# Fitting a nanobody to a MazF-like toxin, swap by swap

A tryptophan, with its broad indole ring, sits on a strand of our target, a PemK-like, MazF-like toxin from a type II toxin-antitoxin system of Halobacteria. The binder designed against this surface is a nanobody. Every structure and binding outcome here is computed, and none is measured.

Target sequence: MSDHNFDHERGEVVWYPALFADYDRPFLIVSTDDHPFYRDEYVALSITTTDLEASIRIGEDDWVIGELPKESHVKPWNPAIVKADEILSVAGAVTTDLVDRAVDDLASICGRGPEYER

Starting nanobody: QVQLQESGGGLVQPGGSLRLSCAASGSIEIINTMGWYRQDPGKGRELVALIFRNGGTYYAGSVKGRFTISRDNAKNTVYLEMSSLKPEDTAVYYCNAIEVAEELEPEHFWGQGTQVTVSS

Co-folded model of the target and the binder:
Amino acid sequence: MSDHNFDHERGEVVWYPALFADYDRPFLIVSTDDHPFYRDEYVALSITTTDLEASIRIGEDDWVIGELPKESHVKPWNPAIVKADEILSVAGAVTTDLVDRAVDDLASICGRGPEYER
Amino acid sequence: QVQLQESGGGLVQPGGSLRLSCAASGSIEIINTMGWYRQDPGKGRELVALIFRNGGTYYAGSVKGRFTISRDNAKNTVYLEMSSLKPEDTAVYYCNAIEVAEELEPEHFWGQGTQVTVSS
């Protein structure tokens, strides 16, 4: 079993291998310790430098520690599974308000409540 | 290329202290993050501590309160002050630097490693 002694937290931006890139990309961890595989896996959202419609800009005041060197945007429609043992490093961490906005946008895109019943 | 040279490893008794140093040199773009990792034989590399360009620090839970990372910008050197050392801290310690190029492409640079042995 992998010897992993590092707890990543909601709001961390981590460097993580991307599916279609030959280098690590930044991902924003949005899951809490309520994740059923907490410490082994996290739910995260991908980050891009492209100002796409519906993306959330990460401004200077959104960083608690660290930062990315180029203006970056969270893609709330693009969740990913992030495995703890594949996280190589941390780029920084962002405010709870930013994470809450991203999660709200993902939830809105997915829909919820009786109007989406079949 | 960024080159990283660690120093300061060695043999120490439990409860002892060591200071590791990592000097960065070579043809470089701006380094975004520097840090320390450690590795036991046959195991994966474990993140120990990071220091960000803006001075913020980040620690693994197993070392928080015992280890301190710091930086001397004039010398492009990062330090890891280790105190209250335990046998479980025995490992090869690697310095890491991350340069982030255009389009958020991280490039990782690693030192050769320095052995820290905490023996009874």

Numbering runs sequentially along each chain, without an antibody scheme. At the start, the nanobody's CDR3 loop covers target Trp15 and its surroundings, while CDR2 lies across target Val90. Each design makes swaps in the parent sequence, meaning the best nanobody so far.

## Leu104→Phe

What does Leu104→Phe do to predicted binding? It impairs it severely. In CDR3, leucine rests against target Pro26, Thr49 and Leu68, and its backbone hydrogen-bonds to Arg25. Phenylalanine reaches further, adding target Trp15, Ile47 and Thr48, but gives up that bond. The bulkier ring may push the loop out of position.

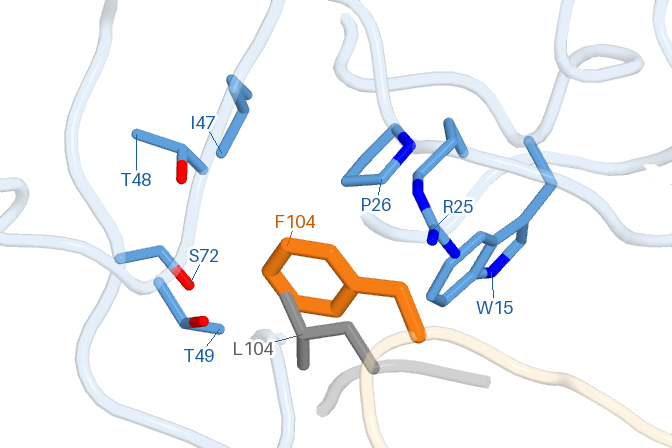
Leu104→Phe, with the old side chain gray, the new one orange, and target residues including Trp15, Arg25 and Thr49 blue. In every panel, a dashed line is a polar contact in that particular model; a bond that most other predictions lack is treated as absent in the text.

## Leu50→Arg and Tyr58→Ser

Is Leu50→Arg with Tyr58→Ser favourable for binding? It is predicted to be strongly unfavourable. Both original CDR2 residues touch target Val90, and the tyrosine also hydrogen-bonds to target His8 and Glu12. The variant cannot be placed reliably, and either the added charge or the missing ring could be responsible.

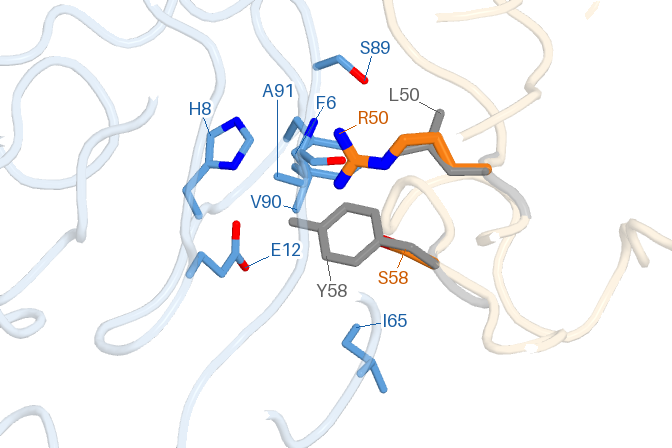
Leu50→Arg and Tyr58→Ser, overlaid on the parent's pose near target His8, Glu12 and Val90.

## Leu50→Arg

Is Leu50→Arg alone likely to gain or lose affinity? It is expected to lose a great deal. Even with the binder's Tyr58 intact, no dependable complex emerges. Leucine gives target Val90 a nonpolar partner, whereas arginine probably brings too much length and a charge that is costly to bury.

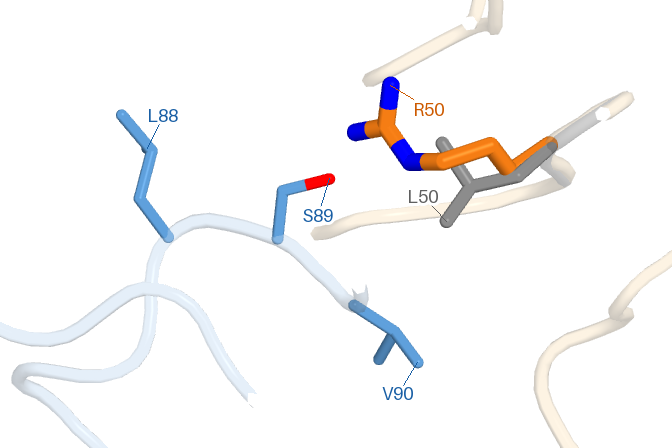
Leu50→Arg, overlaid on the parent's pose beside target Leu88, Ser89 and Val90.

## Phe52→Ser

What is the upshot of Phe52→Ser? Greatly reduced binding, as modelled. This CDR2 ring spans target Ile65, Gly66 and the stretch from Val90 to Gly92. Small, polar serine presumably cannot cover such a surface, and the nanobody's position becomes uncertain.

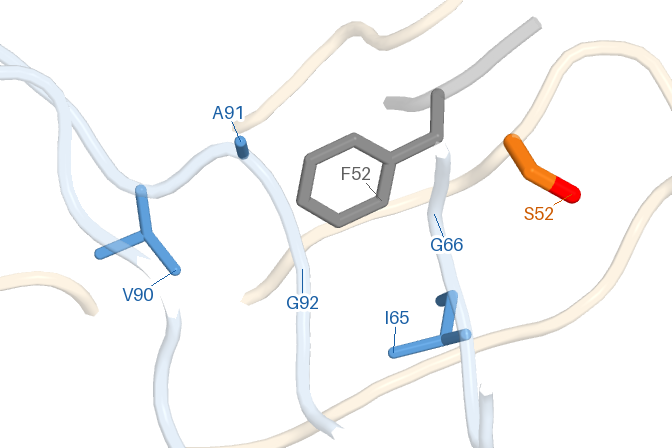
Phe52→Ser with target Ile65, Gly66 and Val90 to Gly92.

## Tyr58→Asn

What consequence does Tyr58→Asn have? Predicted binding becomes much weaker. Asparagine still touches target Phe6, but loses the tyrosine's contact with Val90 and its hydrogen bonds to His8 and Glu12. The binder's framework Tyr37 also loses its bond to target Ser89. Asparagine can form hydrogen bonds, but seems too short to reach these partners.

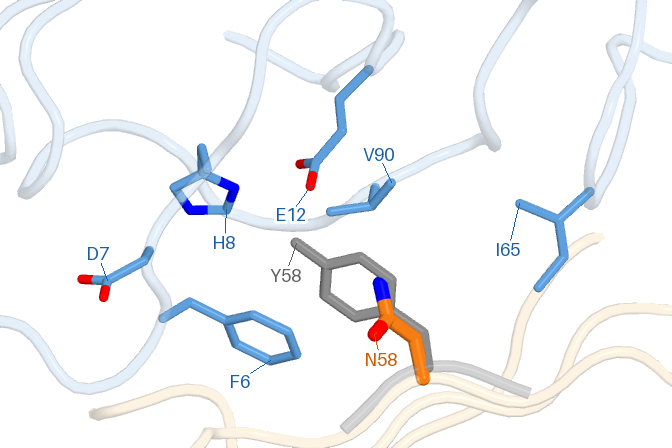
Tyr58→Asn among target Phe6, His8, Glu12 and Val90.

## Phe52→Pro

Does Phe52→Pro improve or impair binding? It sharply impairs it in the prediction, leaving no trustworthy binding geometry. Proline is nonpolar, but its compact ring is unlikely to replace an aromatic face stretching from target Ile65 to Val90. It may also distort the CDR2 backbone.

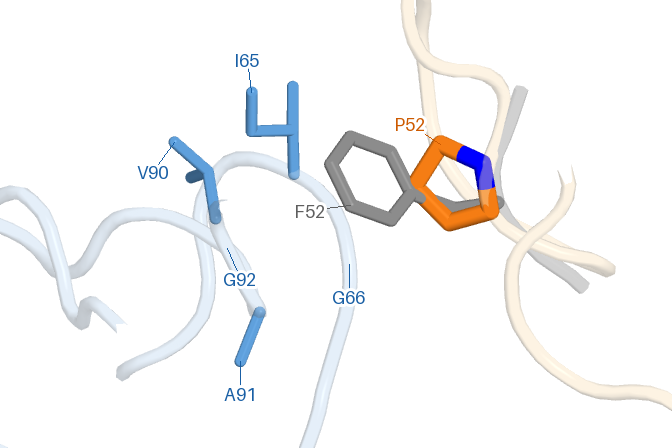
Phe52→Pro, overlaid on the parent's pose near target Ile65, Gly66 and Val90.

## Leu104→Arg and Pro106→Ile

Is pairing Leu104→Arg with Pro106→Ile favourable or unfavourable? Unfavourable for computed binding. Arginine exchanges leucine's packing and its bond to target Arg25 for a backbone bond with Asp24. Isoleucine keeps proline's contact with target Trp15, adds Leu88 and bonds to Asp24 through its backbone. Farther away, binder Tyr37 and Asn54 each lose a hydrogen bond, suggesting a broader shift that cannot be pinned on either swap.

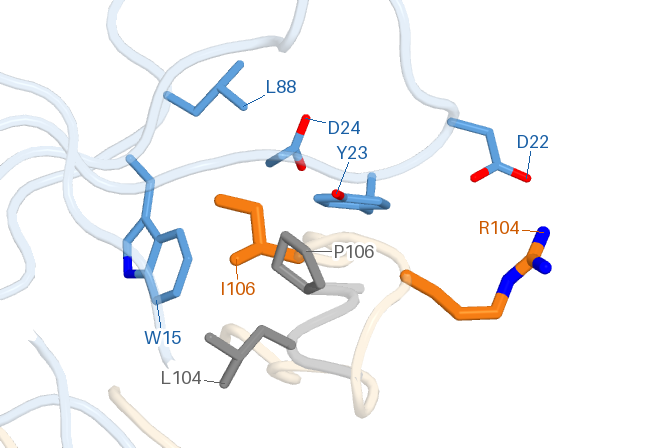
Leu104→Arg and Pro106→Ile near target Trp15, Asp24 and Leu88, with the parent overlaid on the new pose.

## Tyr59→Ile and Val100→Phe

Should affinity rise or fall with Tyr59→Ile and Val100→Phe? It is expected to fall steeply. In CDR2, Tyr59 only grazes target Phe6, while Val100 in CDR3 sits against target Trp15 and Pro69. Phenylalanine might overfill the valine's space, but with two swaps and no reliable structure, that remains a guess.

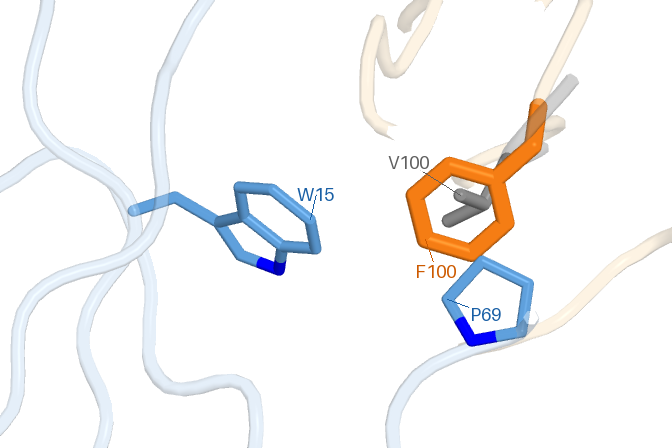
Val100→Phe beside target Trp15 and Pro69.

## Ile98→Asn and Glu103→Gln

What comes of Ile98→Asn with Glu103→Gln? Much reduced binding is predicted. In the parent's CDR3, Ile98 brushes target Trp15 and Ser89, and Glu103 hydrogen-bonds to target Thr49 and, through its backbone, Arg25. One swap adds polarity and the other removes a charge. The variant's placement is too uncertain for contacts to explain the loss.

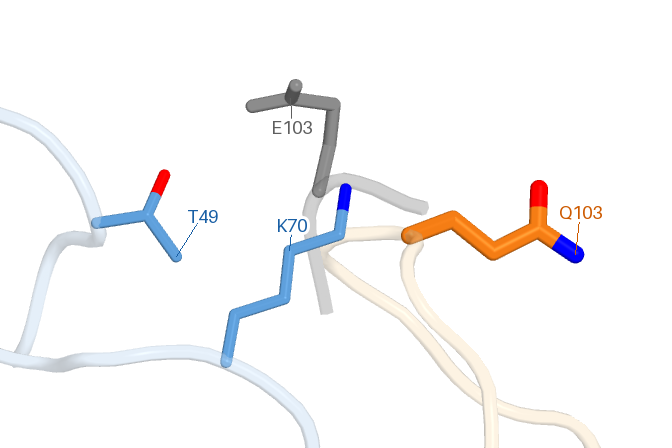
Glu103→Gln beside target Thr49 and Lys70.

## Gly56→Thr and Ile98→Thr

How does binding respond to Gly56→Thr and Ile98→Thr? It is predicted to become stronger. In CDR2, glycine has no lasting contact, whereas threonine leans on target Ile65 and hydrogen-bonds to the backbone of Gly66, a natural fit for a side chain bearing both methyl and hydroxyl groups. Binder position 98 goes from marginal contact to none that persists.

Elsewhere, binder Ser62 gains a bond to target Asn5 and binder Leu104 reaches target Trp15, while some packing on target Phe6 and Gly92 is lost. The new Thr56 contacts are a plausible explanation, but neither swap is tested alone. Both enter the parent sequence.

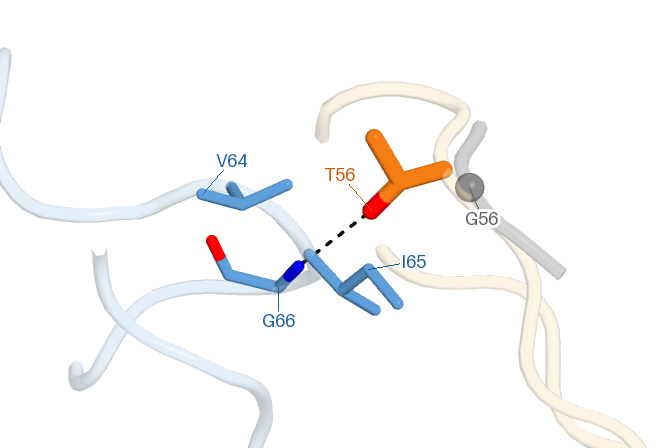
Gly56→Thr alongside target Val64, Ile65 and Gly66.

## His108→Phe

What does His108→Phe do to binding? It has essentially no predicted effect. This CDR3 histidine makes no consistent contact in the current parent, while phenylalanine meets target Trp15, Leu88 and Ser89. However, binder Glu103 and Leu104 lose their backbone bonds to target Arg25, perhaps cancelling the gain. The parent sequence keeps histidine.

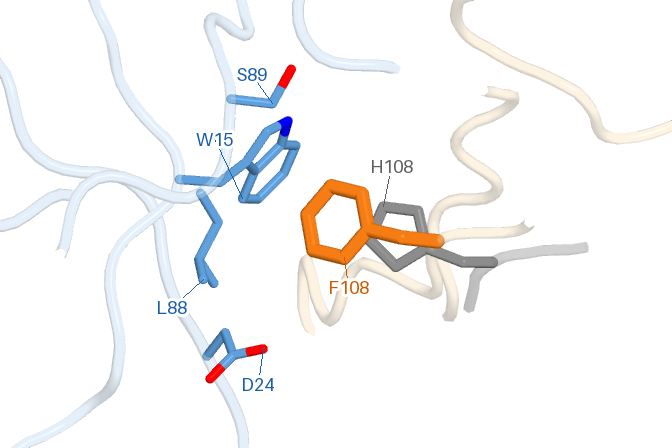
His108→Phe with target Trp15, Asp24, Leu88 and Ser89.

## Glu105→Arg

Is Glu105→Arg favourable or unfavourable for binding? Favourable, according to the prediction. Both side chains lie against target Tyr23, so contacts alone do not explain the gain. That tyrosine is flanked by Asp22 and Asp24, and a positive charge in CDR3 may suit this acidic loop better than a negative one, although no salt bridge appears. Arg105 joins the parent sequence.

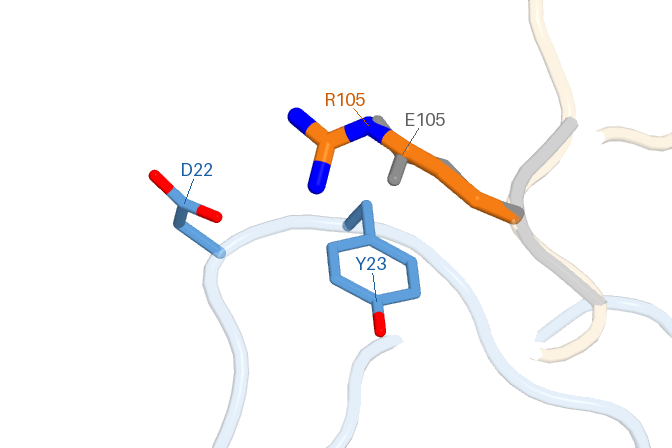
Glu105→Arg next to target Asp22 and Tyr23.

## Pro106→Val

Is Pro106→Val likely to gain or lose affinity? It is expected to lose affinity. Valine touches target Trp15 and Asp24 just as proline does, but nearby binder Leu104 loses its contact with target Trp15 and its backbone bond to Arg25, picking up Thr48. Proline's restricted backbone may be shaping CDR3 for its neighbours.

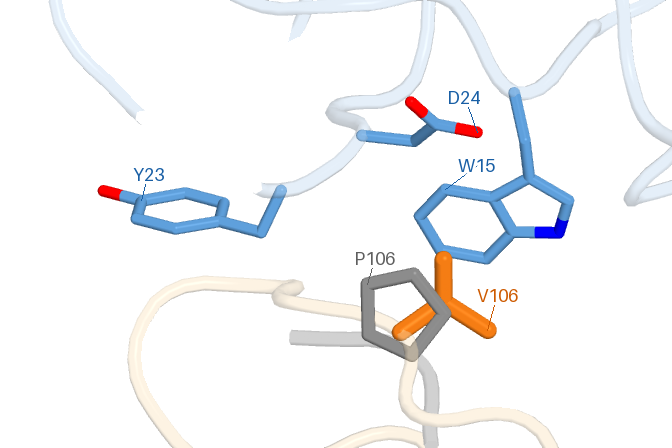
Pro106→Val with target Trp15, Tyr23 and Asp24.

## Pro106→Tyr

What is the net result of Pro106→Tyr? Greatly reduced binding, as computed. Tyrosine retains the packing on target Trp15 and Asp24, and adds hydrogen bonds with Ser89 and the Asp24 backbone. Yet binder Leu104 again loses its bond to target Arg25. Loop shape may matter more than added contacts, though the size of the drop is unexplained.

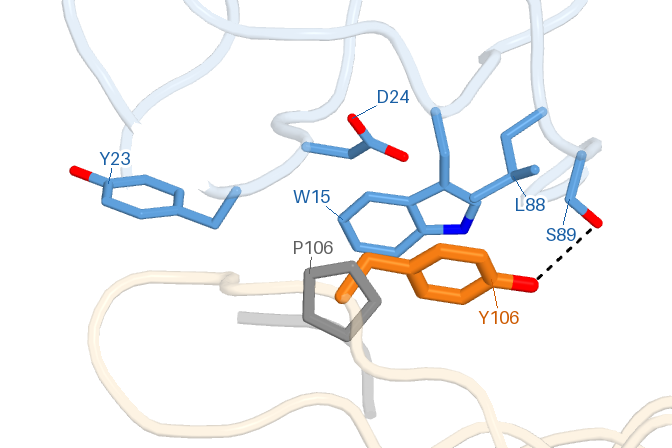
Pro106→Tyr among target Trp15, Asp24, Leu88 and Ser89.

## Leu50→Val

What happens to binding with Leu50→Val? It becomes much weaker in the prediction. Valine, a carbon shorter, no longer holds contact with target Val90. Hydrogen bonds from binder Tyr37 to target Ser89 and from binder Tyr58 to target His8 disappear too. Taken with the arginine result, this suggests the position needs both nonpolar character and leucine's reach.

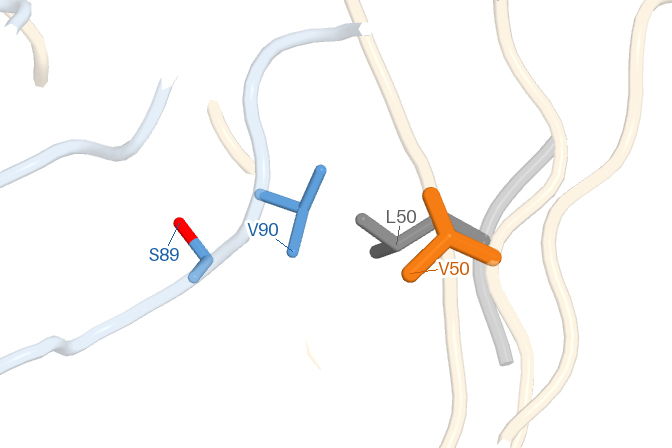
Leu50→Val beside target Ser89 and Val90.

## Tyr58→Arg

Does Tyr58→Arg help or hurt binding? It is predicted to hurt badly. Arginine forms a salt bridge with target Glu12, touches Phe6 and bonds to the Asp7 backbone, but forfeits the tyrosine's hold on target His8 and Val90. A charge pair apparently cannot replace a ring that packs while positioning a hydroxyl.

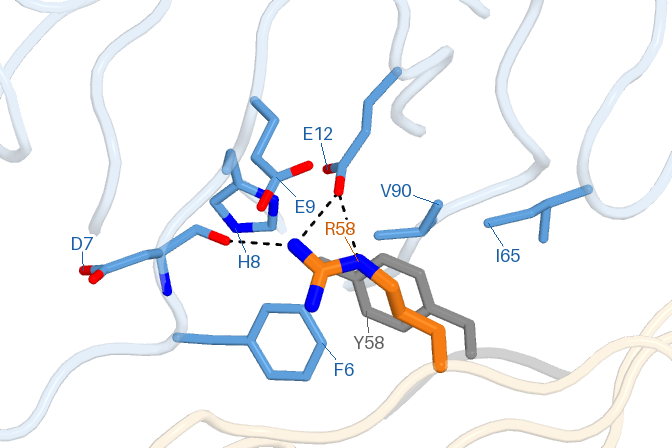
Tyr58→Arg among target Phe6, Asp7, His8, Glu12 and Val90.

## Phe52→Leu and Tyr58→Ser

Are Phe52→Leu and Tyr58→Ser favourable together? They are highly unfavourable for modelled binding. The design removes both aromatic rings that meet target Val90, including the one bonded to target His8 and Glu12, and no convincing complex results. Leucine preserves nonpolar character, but its own effect cannot be separated from the serine's.

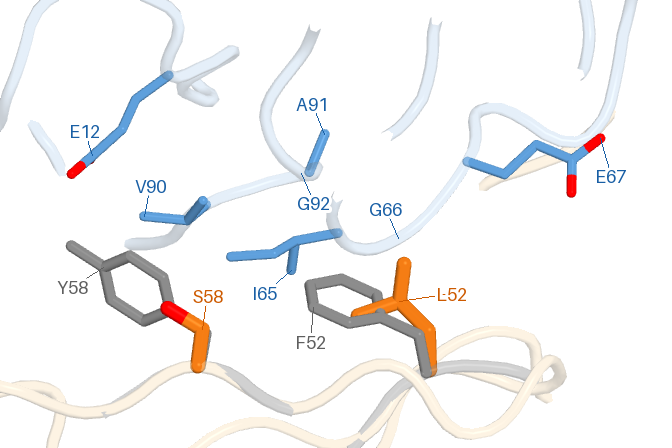
Phe52→Leu and Tyr58→Ser, overlaid on the parent's pose near target Glu12, Ile65 and Val90.

## Phe52→His and Arg105→His

Would Phe52→His with Arg105→His gain or lose affinity? A large loss is expected, and the binding geometry is unresolved. Histidine offers a smaller, more polar ring to the target's Ile65 and Val90, and carries far less positive charge than arginine beside target Tyr23. Either change could contribute.

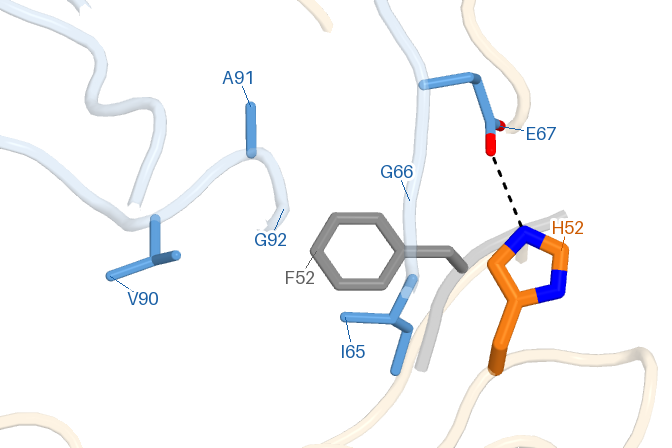
Phe52→His with target Ile65, Gly66, Val90 and Ala91.

## Pro106→Asn

What consequence does Pro106→Asn have? Predicted binding becomes weaker. Asparagine keeps contact with target Trp15 and Asp24 and adds a backbone bond to the latter. Binder Leu104, however, trades target Trp15 and Leu68 for Ile47 and Thr48, and loses its bond to Arg25. This again points to proline holding the loop in shape.

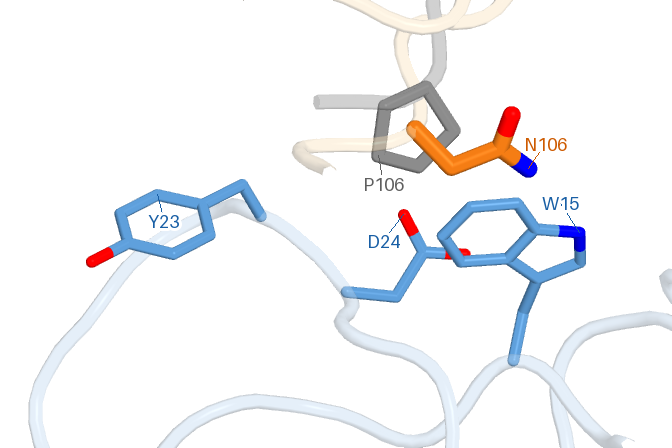
Pro106→Asn beside target Trp15, Tyr23 and Asp24.

## The resulting nanobody

The best design overall carries Gly56→Thr, Ile98→Thr and Glu105→Arg. It is predicted to bind far better than the starting nanobody, with a confidently modelled interface.

Final sequence: QVQLQESGGGLVQPGGSLRLSCAASGSIEIINTMGWYRQDPGKGRELVALIFRNGTTYYAGSVKGRFTISRDNAKNTVYLEMSSLKPEDTAVYYCNATEVAEELRPEHFWGQGTQVTVSS

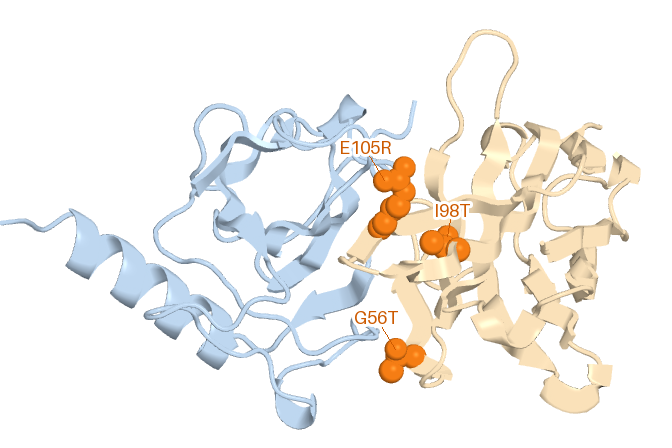
The whole final complex, with the target pale blue, the binder pale orange, and the side chains of Thr56, Thr98 and Arg105 as orange spheres.

## What this target wants from a binder

Around target Val90, the predictions favour a closely fitted CDR2: leucine at 50 for nonpolar reach, phenylalanine at 52 for a broad face, and tyrosine at 58 to combine packing with hydrogen bonds to target His8 and Glu12. Binder Tyr37 and Asn54 add bonds to the target's backbone. Threonine at 56, favoured in combination with threonine at 98, extends this patch along target Ile65 and Gly66.

Around target Trp15, they favour moderately sized nonpolar residues in CDR3, namely Val100, Leu104 and Pro106, with the loop's backbone bonded to target Arg25. Arginine is preferred to glutamate at binder position 105, beside the target's acidic loop, while position 108 accepts histidine or phenylalanine.

The predictions argue against shrinking or charging the binder residues around target Val90, enlarging the binder's Leu104, or replacing its Pro106. Extra contacts do not improve predicted binding in any design that sacrifices a backbone bond to target Arg25.